Biochemist: Which surface of the target does this nanobody cover? The target is a dinitrogenase iron-molybdenum cofactor biosynthesis domain-containing protein from Shuttleworthia.

Its sequence is: MPDRRIPMGLNYVAVTYDAGKPIPRFEKASYFNIYYVKAGKYSHGQMLSTLDIPADQLVDQLTAMRIKRVIARDFAPKSMALLRKAGIEFYGFSGGTDAAIAAYTRGELSPL

The starting nanobody is: EVQLVESGGGLVQAGGSLRLSCVASGIIIEDHVNAWYRQPPGNERDWVATISDVKIVYADSVKGRFTVSRDNAKNTLYLQMNSLEPEDTATYYCWDFEENIWGQGTLVTVSS

A model of the two together, with the target as the first chain:
Amino acid sequence: MPDRRIPMGLNYVAVTYDAGKPIPRFEKASYFNIYYVKAGKYSHGQMLSTLDIPADQLVDQLTAMRIKRVIARDFAPKSMALLRKAGIEFYGFSGGTDAAIAAYTRGELSPL
Amino acid sequence: EVQLVESGGGLVQAGGSLRLSCVASGIIIEDHVNAWYRQPPGNERDWVATISDVKIVYADSVKGRFTVSRDNAKNTLYLQMNSLEPEDTATYYCWDFEENIWGQGTLVTVSS
Repeated sequence: MPDRRIPMGLNYVAVTYDAGKPIPRFEKASYFNIYYVKAGKYSHGQMLSTLDIPADQLVDQLTAMRIKRVIARDFAPKSMALLRKAGIEFYGFSGGTDAAIAAYTRGELSPL
Repeated sequence: EVQLVESGGGLVQAGGSLRLSCVASGIIIEDHVNAWYRQPPGNERDWVATISDVKIVYADSVKGRFTVSRDNAKNTLYLQMNSLEPEDTATYYCWDFEENIWGQGTLVTVSS
């Protein structure tokens, strides 16, 4: 039986992604990598195209998907305000997508 | 087996309307996040709209002309497309986030 009984939104983390590069700024990402996180472990679920989507629509998409956590290189002030209003925790990280989600899962990141 | 099957595509004159359907089988989509994407000839897939029980979000290019909806009793996702333009010509795909599955697509051709 798949683990789909776990509460939605509490276990998904979005991480910005540009192939072959460190994770980009929230507003400049081509993709979000969507990770499932449970009990100190993570698995990659899928990738969501975010190219050319304005920040307010990106935050609305995260809300529609019940994603409550996002990791990016950094965030513009307007994006931070939108995320905070939407109740989405956001984290800064320098490095690759796998390193970001691993650090998050180990409790090494603090929300901004 | 889990499937999404789109239908309702066809040839329509500019200014016309079409309603696309996406019937899901093998899963119940009521509590899922679903979306419509489209792929214009020779281009990559573009996001069109996302629906969940929390929020509905549209791409700027279709806002005010397209309406996404679901009929939970029929386990079916819809896209009502009004005021069609030649630029709307594309293969339209439905998508289920939780299962990460796509339909096979239905072609919409808008002639001038």

Structural biologist: It covers a helical stretch from target Q57 to M65, the loop residues I53 and R66, and a strand surface carrying Y12, I34 and Q46. Numbering runs sequentially along each chain, with no antibody scheme. All structures and outcomes here are computed predictions, untested by experiment.

Biochemist: Binder S52, in CDR2, rests against target A64 and hydrogen-bonds to its backbone. Any binding benefit from S52I?

Structural biologist: None. It's predicted to be a serious liability. No reliable bound arrangement emerges, probably because isoleucine lacks the hydroxyl and adds bulk close to the helix.

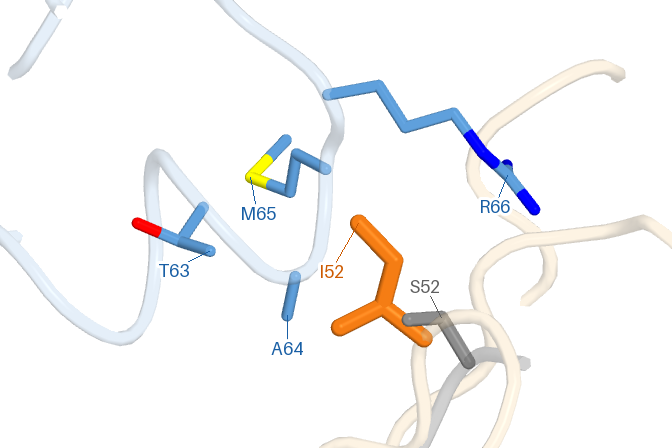
S52I overlaid on the earlier pose, with the old side chain gray, the new one orange, and target T63, A64, M65 and R66 blue. These views use one predicted model apiece and draw its polar contacts as dashes; some don't hold up in repeat predictions, and the text doesn't count them.

Biochemist: Hypothetically, would S52N, a polar replacement at that same A64 contact, make binding worse or better?

Structural biologist: Much worse, by prediction, and the nanobody's placement becomes uncertain. Asparagine can donate a hydrogen bond, but its amide may be too large to fit where serine does.

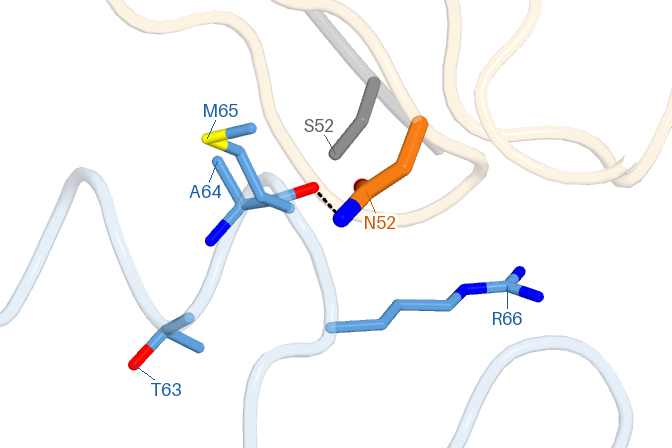
S52N beside target T63, A64, M65 and R66.

Biochemist: Binder V57, also in CDR2, leans on target D60. Is V57R tolerated without loss of affinity?

Structural biologist: No, predicted affinity falls sharply, and there's no dependable complex to inspect. Arginine could in principle pair with aspartate, but I suspect this spot only has room for a compact side chain.

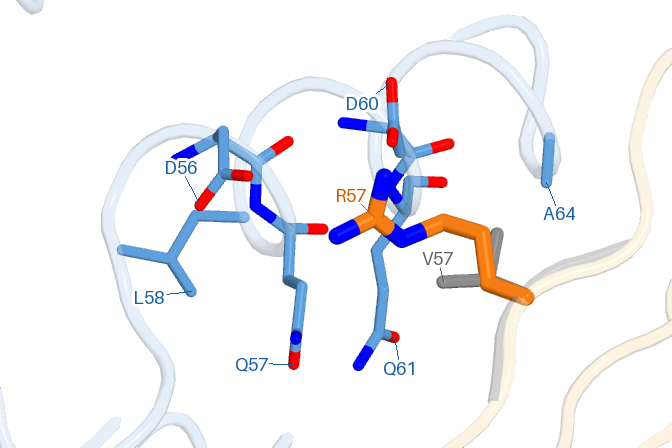
V57R overlaid on the earlier pose, near target Q57, D60, Q61 and A64.

Biochemist: In CDR3, binder N100 lies against target Q46. Can I order N100D without worrying about losing binding?

Structural biologist: No, binding is expected to drop. Aspartate still touches Q46, so the contacts don't explain it. Perhaps a charged group pays more than a neutral amide for shedding water there.

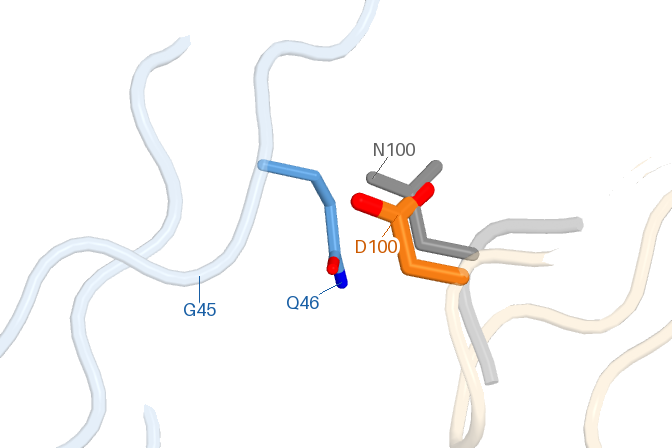
N100D beside target G45 and Q46.

Biochemist: Back at the binder serine that bonds to target A64, would S52D be a gain or a loss for binding?

Structural biologist: A large predicted loss, with no trustworthy docking. If the serine donates its hydrogen bond to a backbone carbonyl, a carboxylate can't take over and would repel that oxygen.

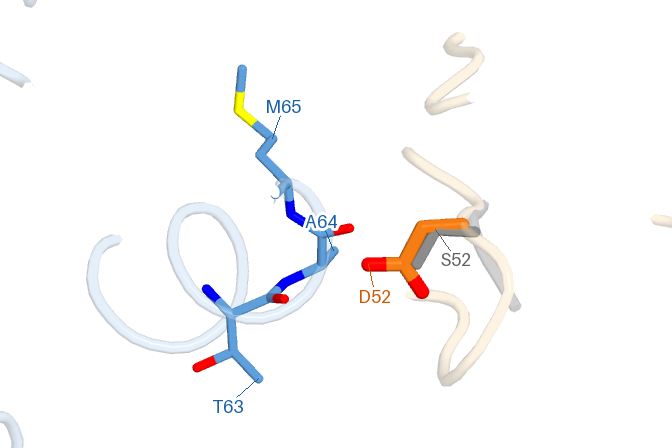
S52D overlaid on the earlier pose, near target T63, A64 and M65.

Biochemist: Binder V33, in CDR1, touches target M65. Any binding benefit from V33T?

Structural biologist: Yes, a predicted benefit, and this variant becomes the best design so far. Threonine keeps the M65 contact and adds a hydrogen bond to the backbone of target A64. It has nearly valine's shape, so it likely supplies a hydroxyl without disturbing the fit.

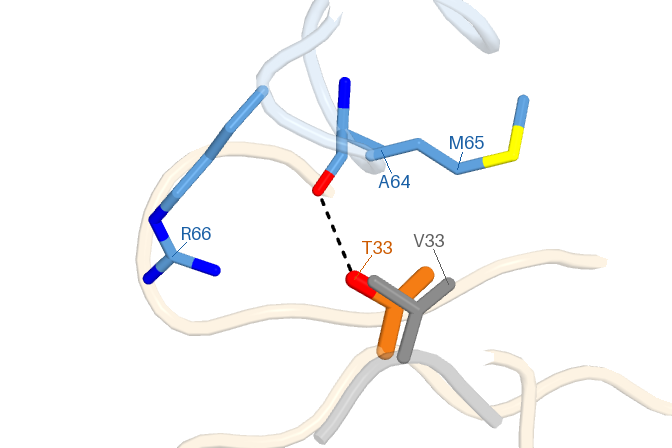
V33T beside target A64, M65 and R66.

Biochemist: With V33T carried forward, binder V57 contacts target D60 and Q61. Would V57L make binding worse or better?

Structural biologist: Far worse in the prediction, which finds no convincing way to seat the nanobody. Leucine stays hydrophobic, but it's longer and branches farther out, which may crowd the helix.

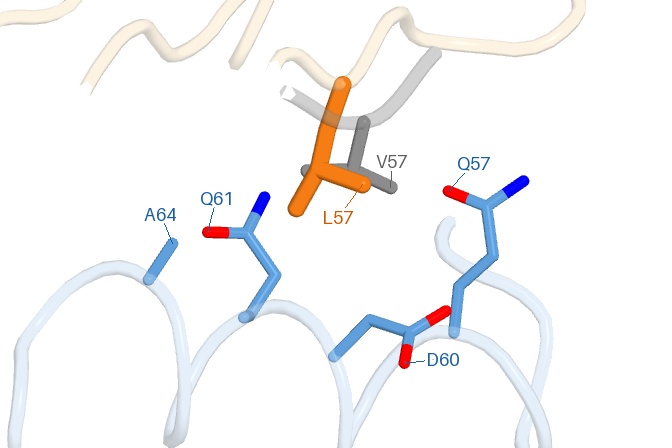
V57L among target Q57, D60, Q61 and A64.

Biochemist: Binder D53, in CDR2, forms a salt bridge with target R66. Is D53F tolerated without loss of affinity?

Structural biologist: No, much of the modelled affinity is lost, and the binding geometry is unresolved. An aromatic ring can stack on arginine, but here it apparently can't replace the attraction between opposite charges.

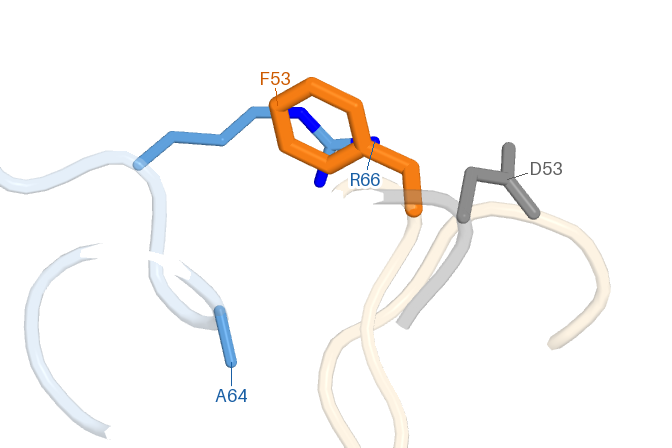
D53F overlaid on the earlier pose, near target A64 and R66.

Biochemist: Binder A59, in CDR2, only grazes target Q57. Can I order A59P without worrying about losing binding?

Structural biologist: Yes, binding is predicted to improve, so V33T+A59P is now the best design so far. Proline also just brushes Q57, so the contacts don't explain the gain. Its ring restricts the backbone and might steady this stretch in a shape suited to binding.

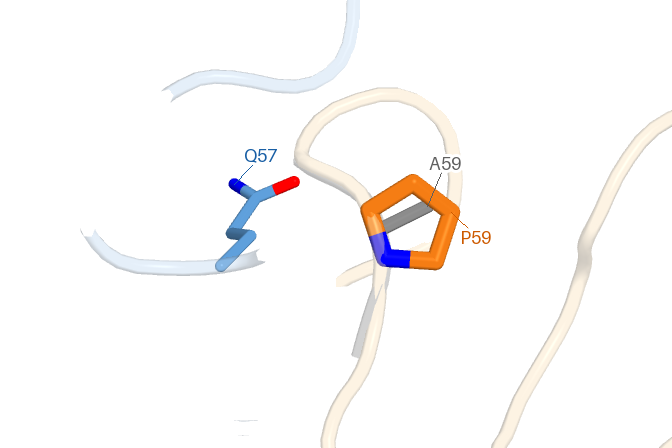
A59P beside target Q57.

Biochemist: Binder K55, in CDR2, lies along target D60, T63 and A64, making a salt bridge with that aspartate. On the V33T+A59P background, would K55I be a gain or a loss?

Structural biologist: A heavy loss in predicted binding, leaving no credible complex. Lysine offers both a hydrocarbon stem for packing and a charged tip, and isoleucine probably falls short because it has neither the reach nor the charge.

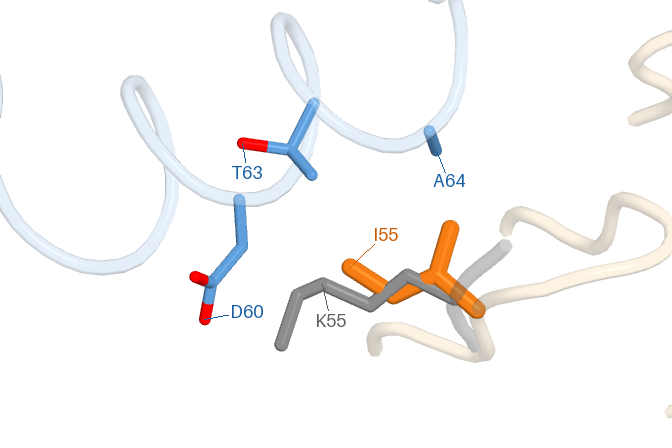
K55I overlaid on the earlier pose, near target D60, T63 and A64.

Biochemist: Any binding benefit from S52W, which swaps the binder serine bonded to target A64 for an aromatic ring?

Structural biologist: None. It's a major liability in the prediction, and the nanobody has no well-defined position. Tryptophan is presumably much too big for a site so close to the target's backbone.

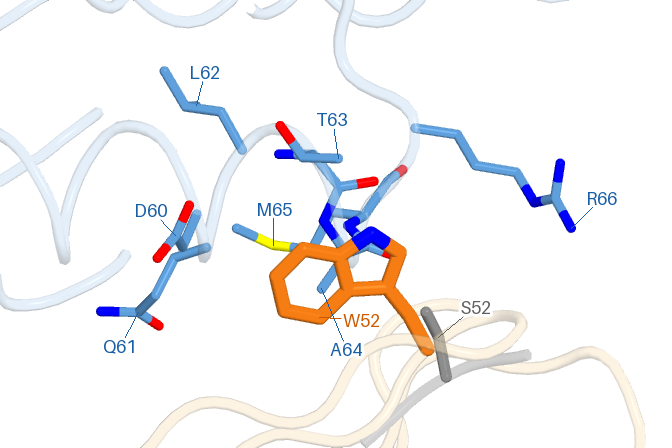
S52W overlaid on the earlier pose, near target residues D60 through R66.

Biochemist: Would K55L, replacing the binder lysine that spans target D60, T63 and A64, make binding worse or better?

Structural biologist: Much worse, as computed, again without a reliable placement. Moving the branch point doesn't help, which points toward the missing salt bridge with target D60.

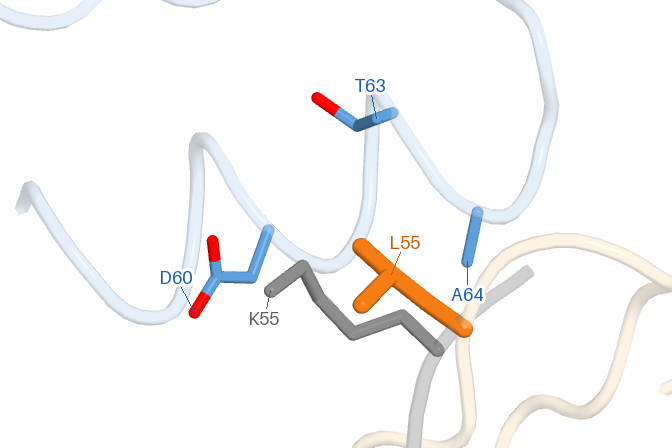
K55L beside target D60, T63 and A64.

Biochemist: Is N100G, which removes the binder side chain lying against target Q46, tolerated without loss of affinity?

Structural biologist: No, predicted affinity drops steeply. Glycine hardly reaches Q46, and binder W95 loses its contact with target L48, although binder E98 picks up target M8. Lost packing and a looser CDR3 may both contribute. Together with N100D, this suggests the neutral amide suits the site.

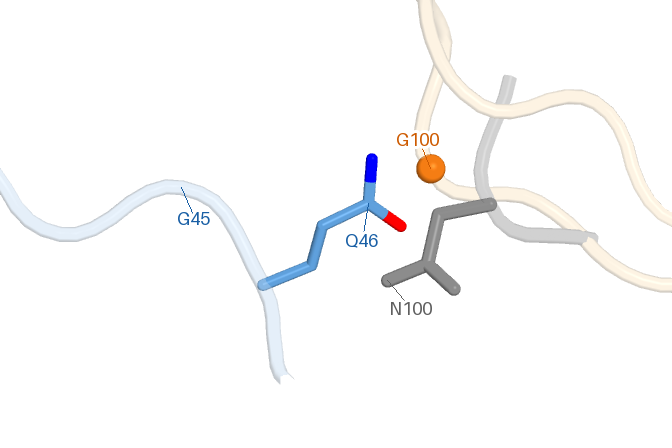
N100G beside target G45 and Q46.

Biochemist: Can I order K55V, at the binder lysine paired with target D60, without worrying about losing binding?

Structural biologist: No, expect a large drop in binding. The prediction can't settle on a complex. Valine is shorter still, and like isoleucine and leucine it offers the aspartate no positive partner, which is the likely common cause.

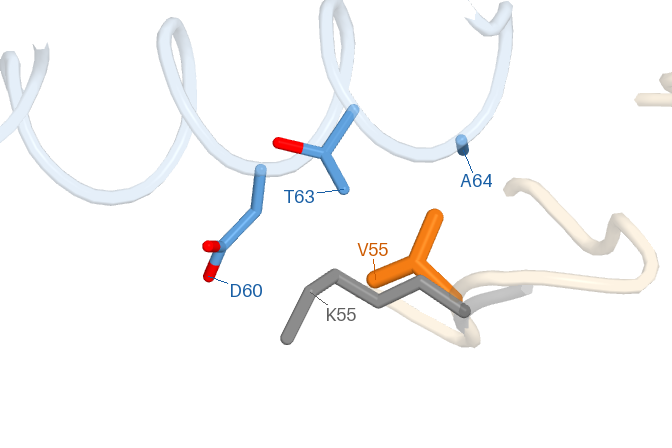
K55V overlaid on the earlier pose, near target D60, T63 and A64.

Biochemist: Binder F97, in CDR3, nestles among target Y12, I34, Q46 and M65, with a backbone hydrogen bond to Q46. Would F97L be a gain or a loss for binding?

Structural biologist: A large predicted loss, with no arrangement firm enough to read contacts from. Leucine could still make a backbone bond, so I infer that this mostly hydrophobic patch between strands and helix needs the broad, flat ring to fill it.

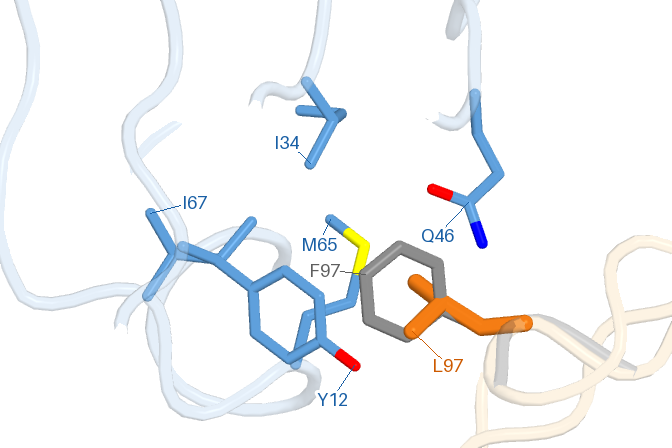
F97L overlaid on the earlier pose, among target Y12, I34, Q46, M65 and I67.

Biochemist: In the best design so far, binder V57 rests on target D60. Any binding benefit from V57I?

Structural biologist: None. Predicted binding is far worse. Isoleucine touches target D60 and Q61, and binder E98 gains target M8, but binder W47 loses target I53 and binder K55 loses target A64. Even one extra carbon seems to shift the neighbouring contacts, consistent with the results for leucine and arginine.

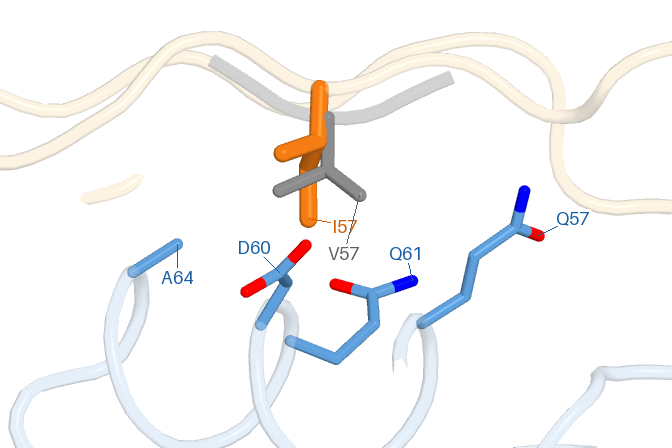
V57I among target Q57, D60, Q61 and A64.

Biochemist: Which design comes out best overall?

Structural biologist: V33T+A59P. It's predicted to be far better than the starting nanobody, though confidence in its modelled interface is only moderate.

Its sequence is: EVQLVESGGGLVQAGGSLRLSCVASGIIIEDHTNAWYRQPPGNERDWVATISDVKIVYPDSVKGRFTVSRDNAKNTLYLQMNSLEPEDTATYYCWDFEENIWGQGTLVTVSS

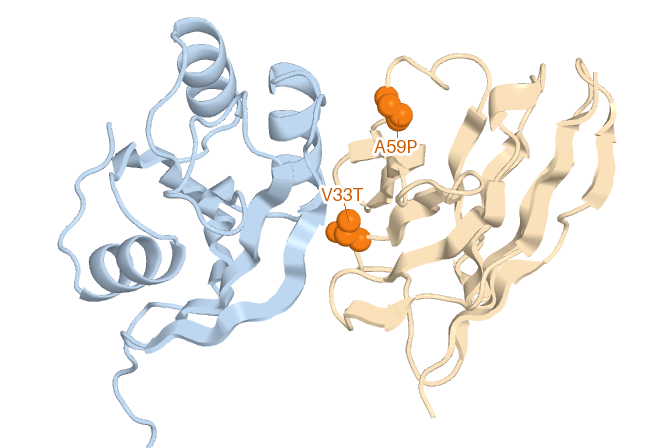
The final complex, with the target pale blue, the binder pale orange, and the V33T and A59P side chains as orange spheres.

Biochemist: So what does this target want from a binder?

Structural biologist: The predictions favor small hydroxyl side chains at binder 33 and 52, both bonding to the backbone of target A64. Beside them they favor complementary charges, with binder D53 facing target R66 and binder K55 facing target D60. Valine fits best of the residues tried at binder 57, and proline is preferred to alanine at 59.

Toward the strands, they favor the aromatic ring of binder F97 against target Y12, I34 and M65, and the neutral amide of binder N100 against target Q46. The final model also has binder W95 on target Q46 and L48, binder W47 on target I53, Q57 and Q61, and hydrogen bonds from binder T50 to target Q61 and binder D60 to target Q57, though no variant tests those positions.

On the binder, the predictions argue against enlarging S52 or V57, trading either salt bridge for a hydrophobic side chain, shrinking F97, or making N100 acidic or stripping its side chain. Even replacements that look conservative, such as V57I and F97L, carry a large predicted cost on this surface.